# Nanobody substitutions at the surface of RimM

A loop phenylalanine, set beside an aspartate and a few residues from an arginine, was the most distinctive residue of this site on the ribosome maturation factor RimM. The binder was a 119-residue nanobody. All structures were computed, and effects on binding were inferred from how the modelled interfaces scored, not from measurement.

Target sequence: MTSTPSPSTADPNSTNDWLPVGTLVGAQGLKGELRLNPASDFPERFTEPGTRWLQAKGSAPKEVELLEGRQLPGKSLYVVRLKGVNNRASAEALVGCTVLVPAKDRPELAEGEFHLLDLVGLEARLAGSDEPIGTVSNLISGGNDLLEIKLNSGKTVLVPFVEAIVPDVQLEEGWLLLTPPPGLLEL

Starting nanobody: QVKLQESGGGLVQPGESLTLSCAVSVRLSDLAMTGWYRQAPGKQREMVASIFSGGITQYLDSVKGRFTVSRDNTKNTVKLQMNSLKPEDTAIYYCNALLVLRGEADMYWGQGTQVTVSS

This is the structural model for those sequences.
Amino acid sequence: MTSTPSPSTADPNSTNDWLPVGTLVGAQGLKGELRLNPASDFPERFTEPGTRWLQAKGSAPKEVELLEGRQLPGKSLYVVRLKGVNNRASAEALVGCTVLVPAKDRPELAEGEFHLLDLVGLEARLAGSDEPIGTVSNLISGGNDLLEIKLNSGKTVLVPFVEAIVPDVQLEEGWLLLTPPPGLLEL
Amino acid sequence: QVKLQESGGGLVQPGESLTLSCAVSVRLSDLAMTGWYRQAPGKQREMVASIFSGGITQYLDSVKGRFTVSRDNTKNTVKLQMNSLKPEDTAIYYCNALLVLRGEADMYWGQGTQVTVSS
């Protein structure tokens, strides 16, 4: 019996696992705030508290906590506050880092990452129904994971393998839940 | 928040081609999927083509080989090249975008552009 290598193993240094959303470009004031040049049009990436990652050139991403952020009036730049960055010297040490978020959130599994062999054969179900609409036939990876679903009709479709669209994966029970955009399953 | 504006629709003869274009108000790299839907009179809106964030494309069976979806990330533009048009392709064509942010998926739509293939 041979094991197939996992197609979904994340490389922590792979750019395919991360979305760069901005760059820290300067210290703001004396209390550790940082000016951020955005590479995303969504203010939530810079204003909503939560986990972000910073990457200095040549280094692995390091986890940080965004505490708050605001856009400078009349400018594209944001000013952000990071946990533990409380003075200008600490802020200046971070200038030049790229701000990252995960490229796409994979569905959660308590026991780690999914493998192709774990997913193939699972029943695909829609919210509110135990009746399967198809089965998983493949996981297409390469930075942007897509589930291939063979529908009961015999057609195959591709669905983004992200938590918002595949919110529940039940390996032992043999099914997963889909909440796809309208029309995606009819392609 | 995400605004989409289609252009390029029109009246054509069977067998002719059209190119639809969609200007997107945000970076395409922020979107999980972009694509095109269509709605003919009296029918439900149907997805015609999609292009995922990694560049993989997917098509409705009736348009495979005739339609090609593409994008220009530097211009925030999504295009639909429609070749060998048939009267059954007559519909309003809508650009769409799927935003996945903080575990929620939201769909955004343009106003639509009419494509008419004379019979």

Residues are numbered sequentially along each chain, not by an antibody scheme. In the starting model, the target's F42 lay against nanobody V2, V26, D30 and L99, while target D41 and R45 formed salt bridges with nanobody R27 and D30, respectively. CDR2 covered the target's L146, L158 and P160, and framework and CDR3 residues met its tail from P181 to L187. Each variant was built on, and compared with, the best design so far, called the incumbent.

## S29D and L31G

The CDR1 substitutions S29D and L31G left predicted affinity about the same, and the starting design remained the incumbent. S29 had only grazed the target's L19, and D29 found no steady partner. L31 had lacked one too, and G31 merely brushed target N144. As the pose shifted, nanobody M33 and L98 gained hydrophobic contacts while V2 and V26 left target F42, possibly an even trade.

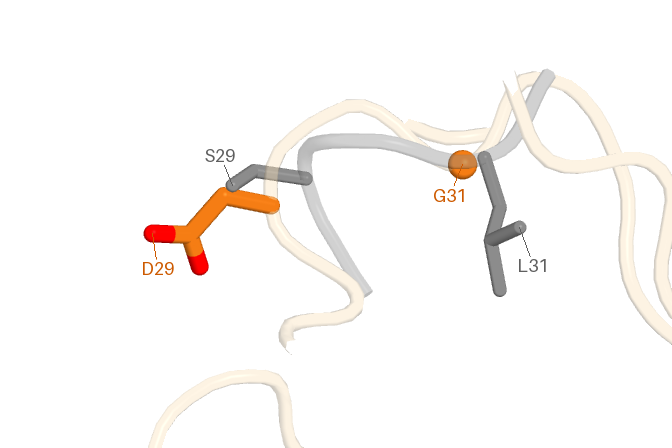
L31G and S29D, with the old binder laid onto the new pose and no target residue near enough to draw; close-ups show old side chains in gray, new ones in orange and target residues in blue. Each close-up shows one of several predicted models, with close polar atoms joined by dashes; a bond that most other predictions lack is treated as absent in the text.

## I56M and Q58M

With I56M and Q58M in CDR2, the variant scored level with the incumbent and was not kept. M56 retained isoleucine's contact with target L146 and also reached I140. M58 lay along target T156 to L158, but lost glutamine's contact with L187 and its hydrogen bond to the L158 backbone. The pose moved, and the flexible methionines appeared to exchange contacts without net benefit.

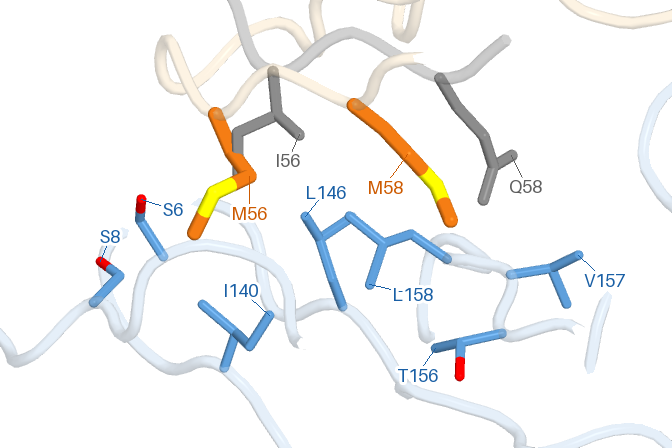
Q58M and I56M with target I140, L146, T156, V157 and L158.

## S50F

S50F, in CDR2, was predicted to improve binding and became the incumbent. The serine had barely reached target L184 and L187, yet the phenylalanine made no steady target contact, so its effect was probably indirect. In the shifted pose, nanobody F52 packed against target L184 and M33 against P160 and L184, while V2 and V26 lost their hold on F42. The ring may have changed how its neighbours met the hydrophobic surface.

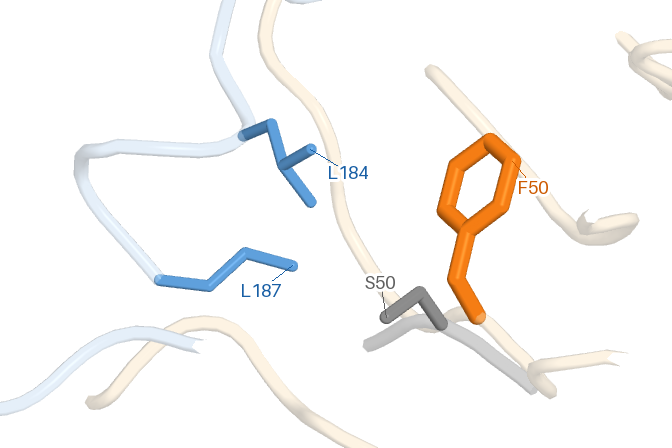
S50F with target L184 and L187.

## I56T and L98V

Predicted affinity was lower with I56T in CDR2 and L98V in CDR3, and both were dropped. As the pose changed, position 56 moved from target I140 to L146. L98 had packed against target I165, whereas the shorter V98 only skimmed P181. Both substitutions removed nonpolar bulk, a plausible cost, although their effects could not be separated.

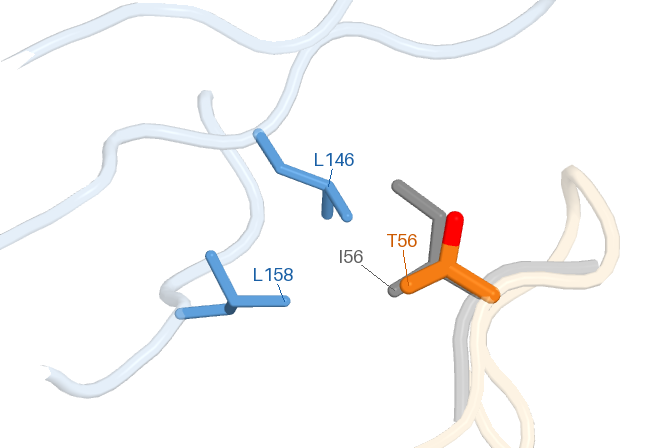
I56T near target L146 and L158, with the old binder laid onto the new pose.

## Q58L and M107E

Combining Q58L with M107E in CDR3 made no appreciable difference to predicted binding, so the incumbent stood. In a shifted pose, L58 kept contact with target L187 but not L158. M107 had rested on target P181, and the charged glutamate found no lasting partner. Neither lost contact seemed essential.

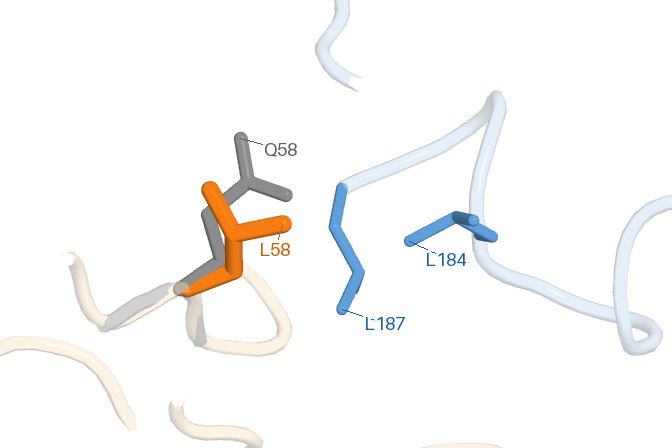
Q58L near target L184 and L187, with the old binder laid onto the new pose.

## A32L and S53N

The variant carrying A32L in CDR1 and S53N in CDR2 was superior by the score, and both substitutions were carried forward. Alanine had scarcely reached target N144 and P160, whereas leucine packed against both and against V162. S53 had hydrogen-bonded to target N144, which N53 only brushed. The pose also shifted, and nanobody Q58 regained its bond to the target's L158 backbone. Leucine's fuller coverage of a largely nonpolar patch was a plausible source of the gain, but it was not tested alone.

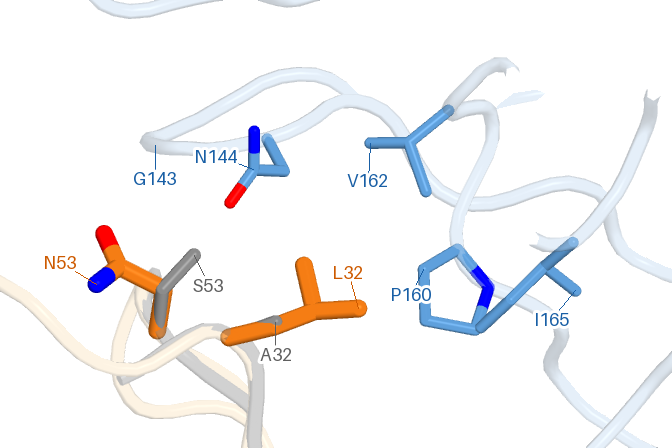
A32L and S53N with target G143, N144, P160, V162 and I165, the old binder laid onto the new pose.

## D30Q and L99S

D30Q in CDR1 and L99S in CDR3 had little effect on predicted affinity and were not retained. D30 had hydrogen-bonded to target S40 and the D41 backbone, touched F42 and formed a salt bridge with R45. Q30 kept none of this, and S99 lost leucine's packing on F42. Removing the like charge beside target D41 may have offset part of the loss.

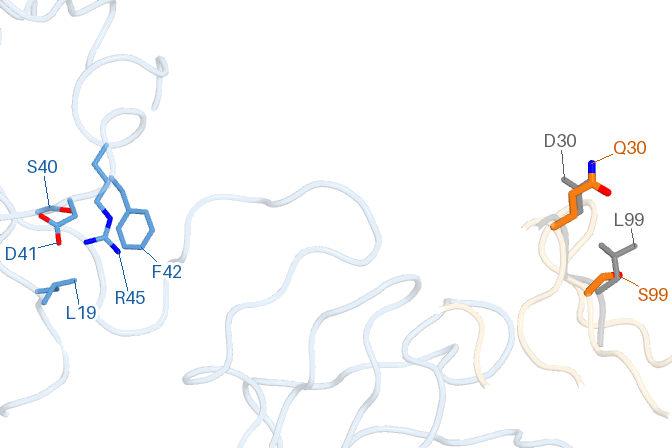
D30Q and L99S with target S40, D41, F42 and R45.

## R102K

The conservative CDR3 substitution R102K scored on a par with the incumbent, which stayed. Arginine had packed against target E48, and lysine formed a salt bridge with it. Such ion pairs often add little when water competes for both charges.

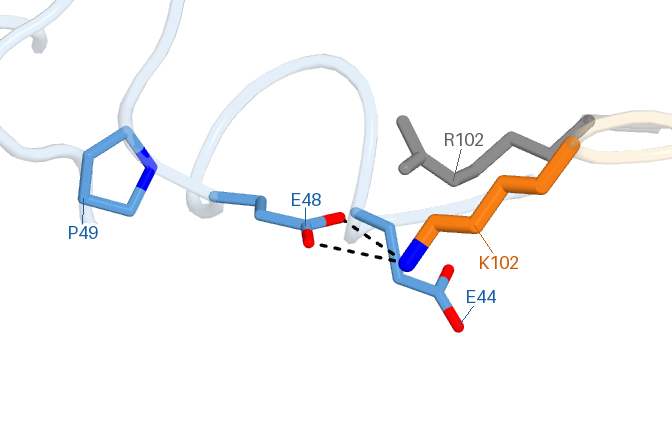
R102K with target E44, E48 and P49.

## R27M and L98F

Predicted binding was essentially unchanged by R27M in CDR1 together with L98F, and neither was adopted. M27 still touched target A39 and bonded to D41 through its own backbone, but lost the D41 salt bridge and the bond to the A39 backbone. F98 added target I165 to leucine's contact with P181, while nanobody M107 left P181. Either the changes cancelled or each mattered little.

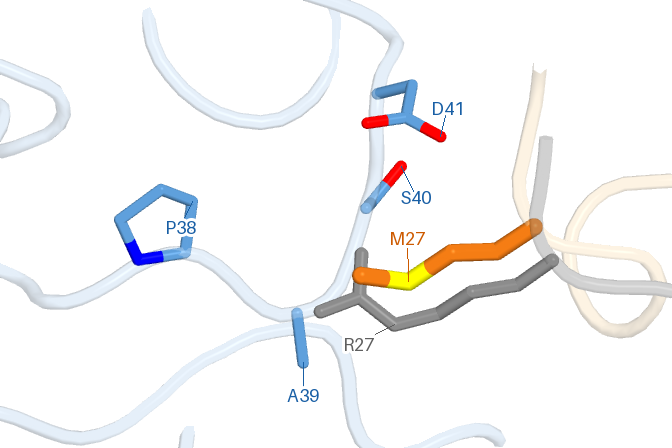
R27M with target P38, A39, S40 and D41.

## D30S

D30S alone scored about even with the incumbent and was set aside. Serine kept none of the aspartate's contacts with target S40, D41, F42 and R45. This isolated change suggested that the network contributed little overall, despite its extent.

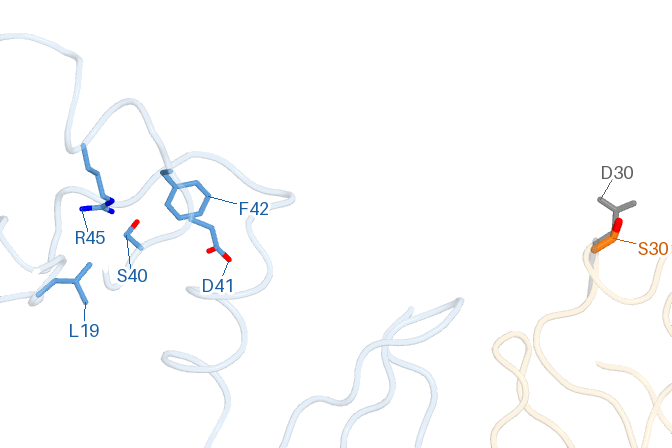
D30S with target S40, D41, F42 and R45.

## R27K and D30R

R27K with D30R neither raised nor lowered predicted affinity appreciably, leaving the incumbent in place. Both original residues had engaged the target loop around D41, and neither replacement made a steady contact. Tolerance even of a charge reversal pointed to a permissive edge of the interface.

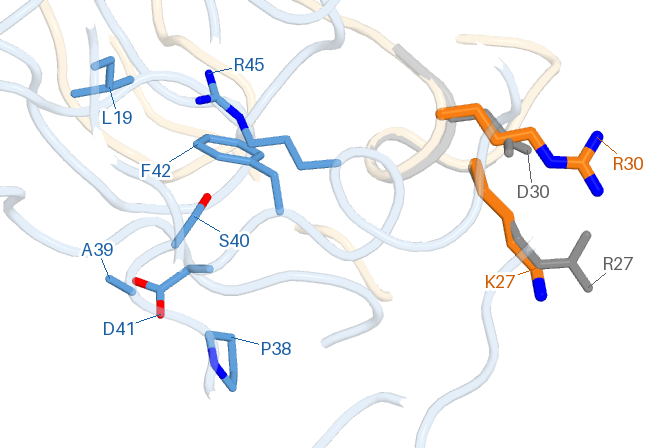
D30R and R27K with target A39, S40, D41, F42 and R45.

## Q58F and R102H

Q58F and R102H were together predicted to impair binding severely and were discarded. F58 still packed against target L158 but lost the backbone hydrogen bond and the L187 contact. H102 stayed on target E48 and added packing and a hydrogen bond at E44. The pose shifted, breaking the bond from nanobody Y37 to the target's P182 backbone. A rigid ring at 58 may have fitted poorly, though the histidine could also have been responsible.

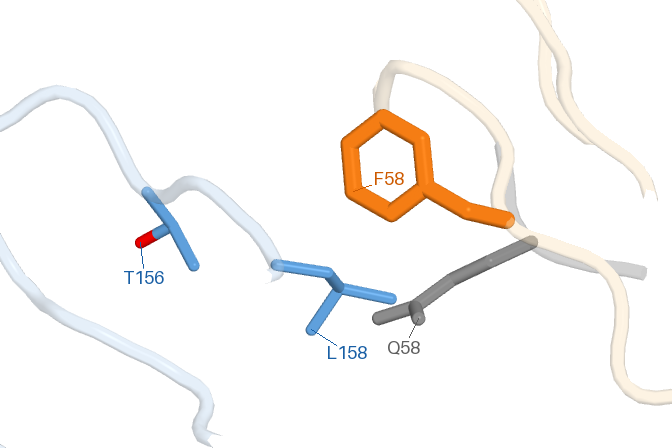
Q58F near target T156 and L158, with the old binder laid onto the new pose.

## L32N and G54K

Pairing L32N with G54K in CDR2 gave a variant that scored far below the incumbent and was rejected. N32 lost target P160 and only grazed N144 and V162. Glycine had barely met the target, whereas K54 bonded to the backbone of target S141 and G142 and packed against L146. These additions did not compensate, perhaps because leucine's nonpolar cover was gone or because the CDR2 turn needed glycine's flexibility.

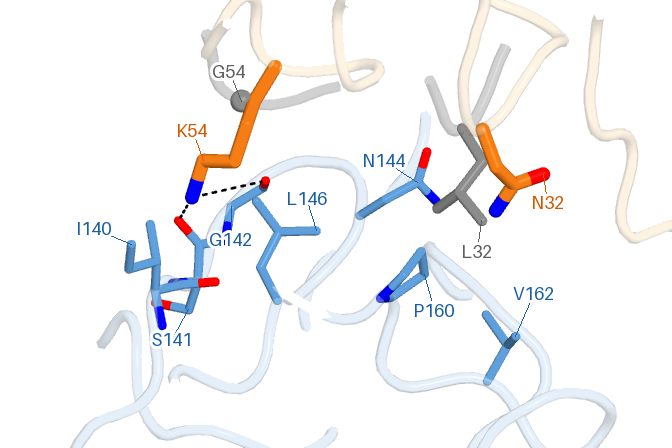
G54K and L32N with target S141, G142, N144, L146, P160 and V162.

## Q58A and L98I

Q58A with L98I was predicted to boost binding, and this variant became the incumbent. A58 gave up the packing and hydrogen bond at target L158, keeping only L187. I98 lay against target P181, as leucine had. Elsewhere, nanobody M107 left P181 and K64 approached the like-charged target K155. The contacts did not explain the gain, and neither substitution could be credited alone.

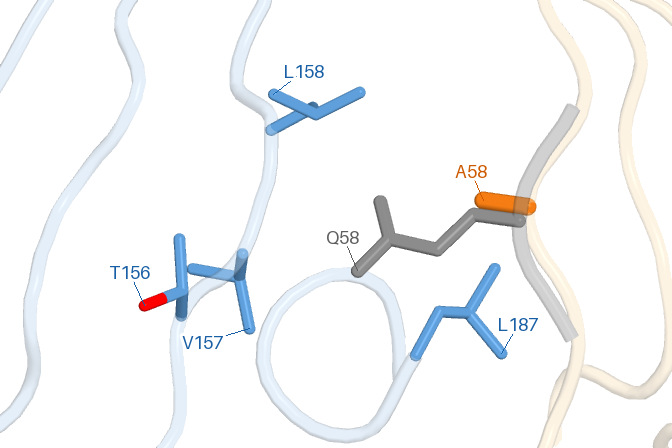
Q58A with target T156, V157, L158 and L187.

## L32Q and R102Y

Predicted affinity was much lower with L32Q and R102Y, so the incumbent was kept. Q32 hydrogen-bonded to target N144 and still touched P160, but lost V162. Position 102 made only glancing contact with target E44 before and after, and tyrosine no longer approached E48. As with L32N, a polar amide at 32 accompanied a large decline, although a contribution from the tyrosine could not be excluded.

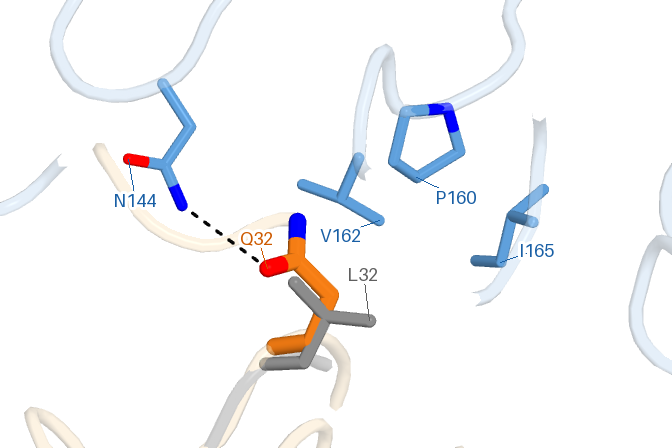
L32Q with target N144, P160, V162 and I165.

## D30E

D30E was inferior by the score and was not adopted. Glutamate reproduced the aspartate's contacts with target S40, D41, F42 and R45, so these did not account for the decline. Since glutamine, serine and arginine had disengaged without evident cost, holding a longer acidic side chain beside target D41 may have been unfavorable.

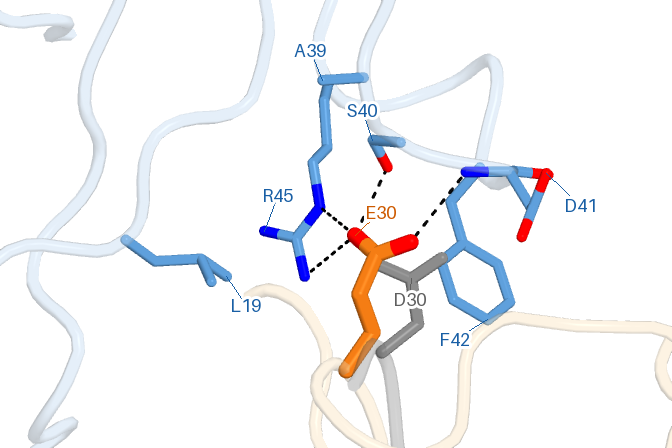
D30E with target S40, D41, F42 and R45.

## The resulting design

The best design combined A32L, S50F, S53N, Q58A and L98I. It scored far above the starting nanobody, and its interface was predicted with confidence.

Final nanobody: QVKLQESGGGLVQPGESLTLSCAVSVRLSDLLMTGWYRQAPGKQREMVAFIFNGGITAYLDSVKGRFTVSRDNTKNTVKLQMNSLKPEDTAIYYCNAILVLRGEADMYWGQGTQVTVSS

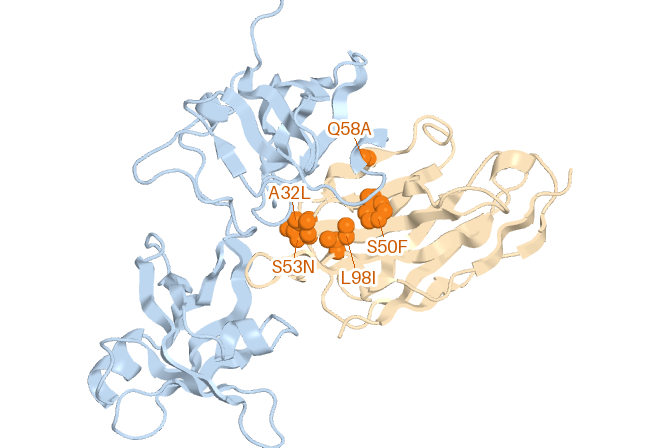
The whole final complex, with the target in pale blue, the nanobody in pale orange and side chains that differ from the start as orange spheres.

## What the target favored

The predictions favored nonpolar coverage of the target's L146, L158, P160, V162 and tail. Nanobody L32 covered P160 and V162, F52 spanned L146, L158, P160 and L184, and I56 met L146. Along the tail, I98 met P181, while M47 and A58 met L187 and Y37 bonded to the P182 backbone. M47, F52 and Y37 were never varied, so their importance rested on contacts alone.

Phenylalanine at nanobody position 50 was the only isolated improvement, apparently an indirect one. Paired substitutions favored leucine at 32, alanine at 58 and an aliphatic residue larger than valine at 98. They argued against amides at 32, threonine at 56, lysine at 54, phenylalanine at 58 and aromatic rings at 102, though none of these was tested alone.

Target F42 remained covered by hydrophobic nanobody residues, but the salt bridges around it were dispensable in the models, and glutamate at 30 was disfavored. Overall, the predictions favored well-fitted hydrophobic side chains over added hydrogen bonds or ion pairs.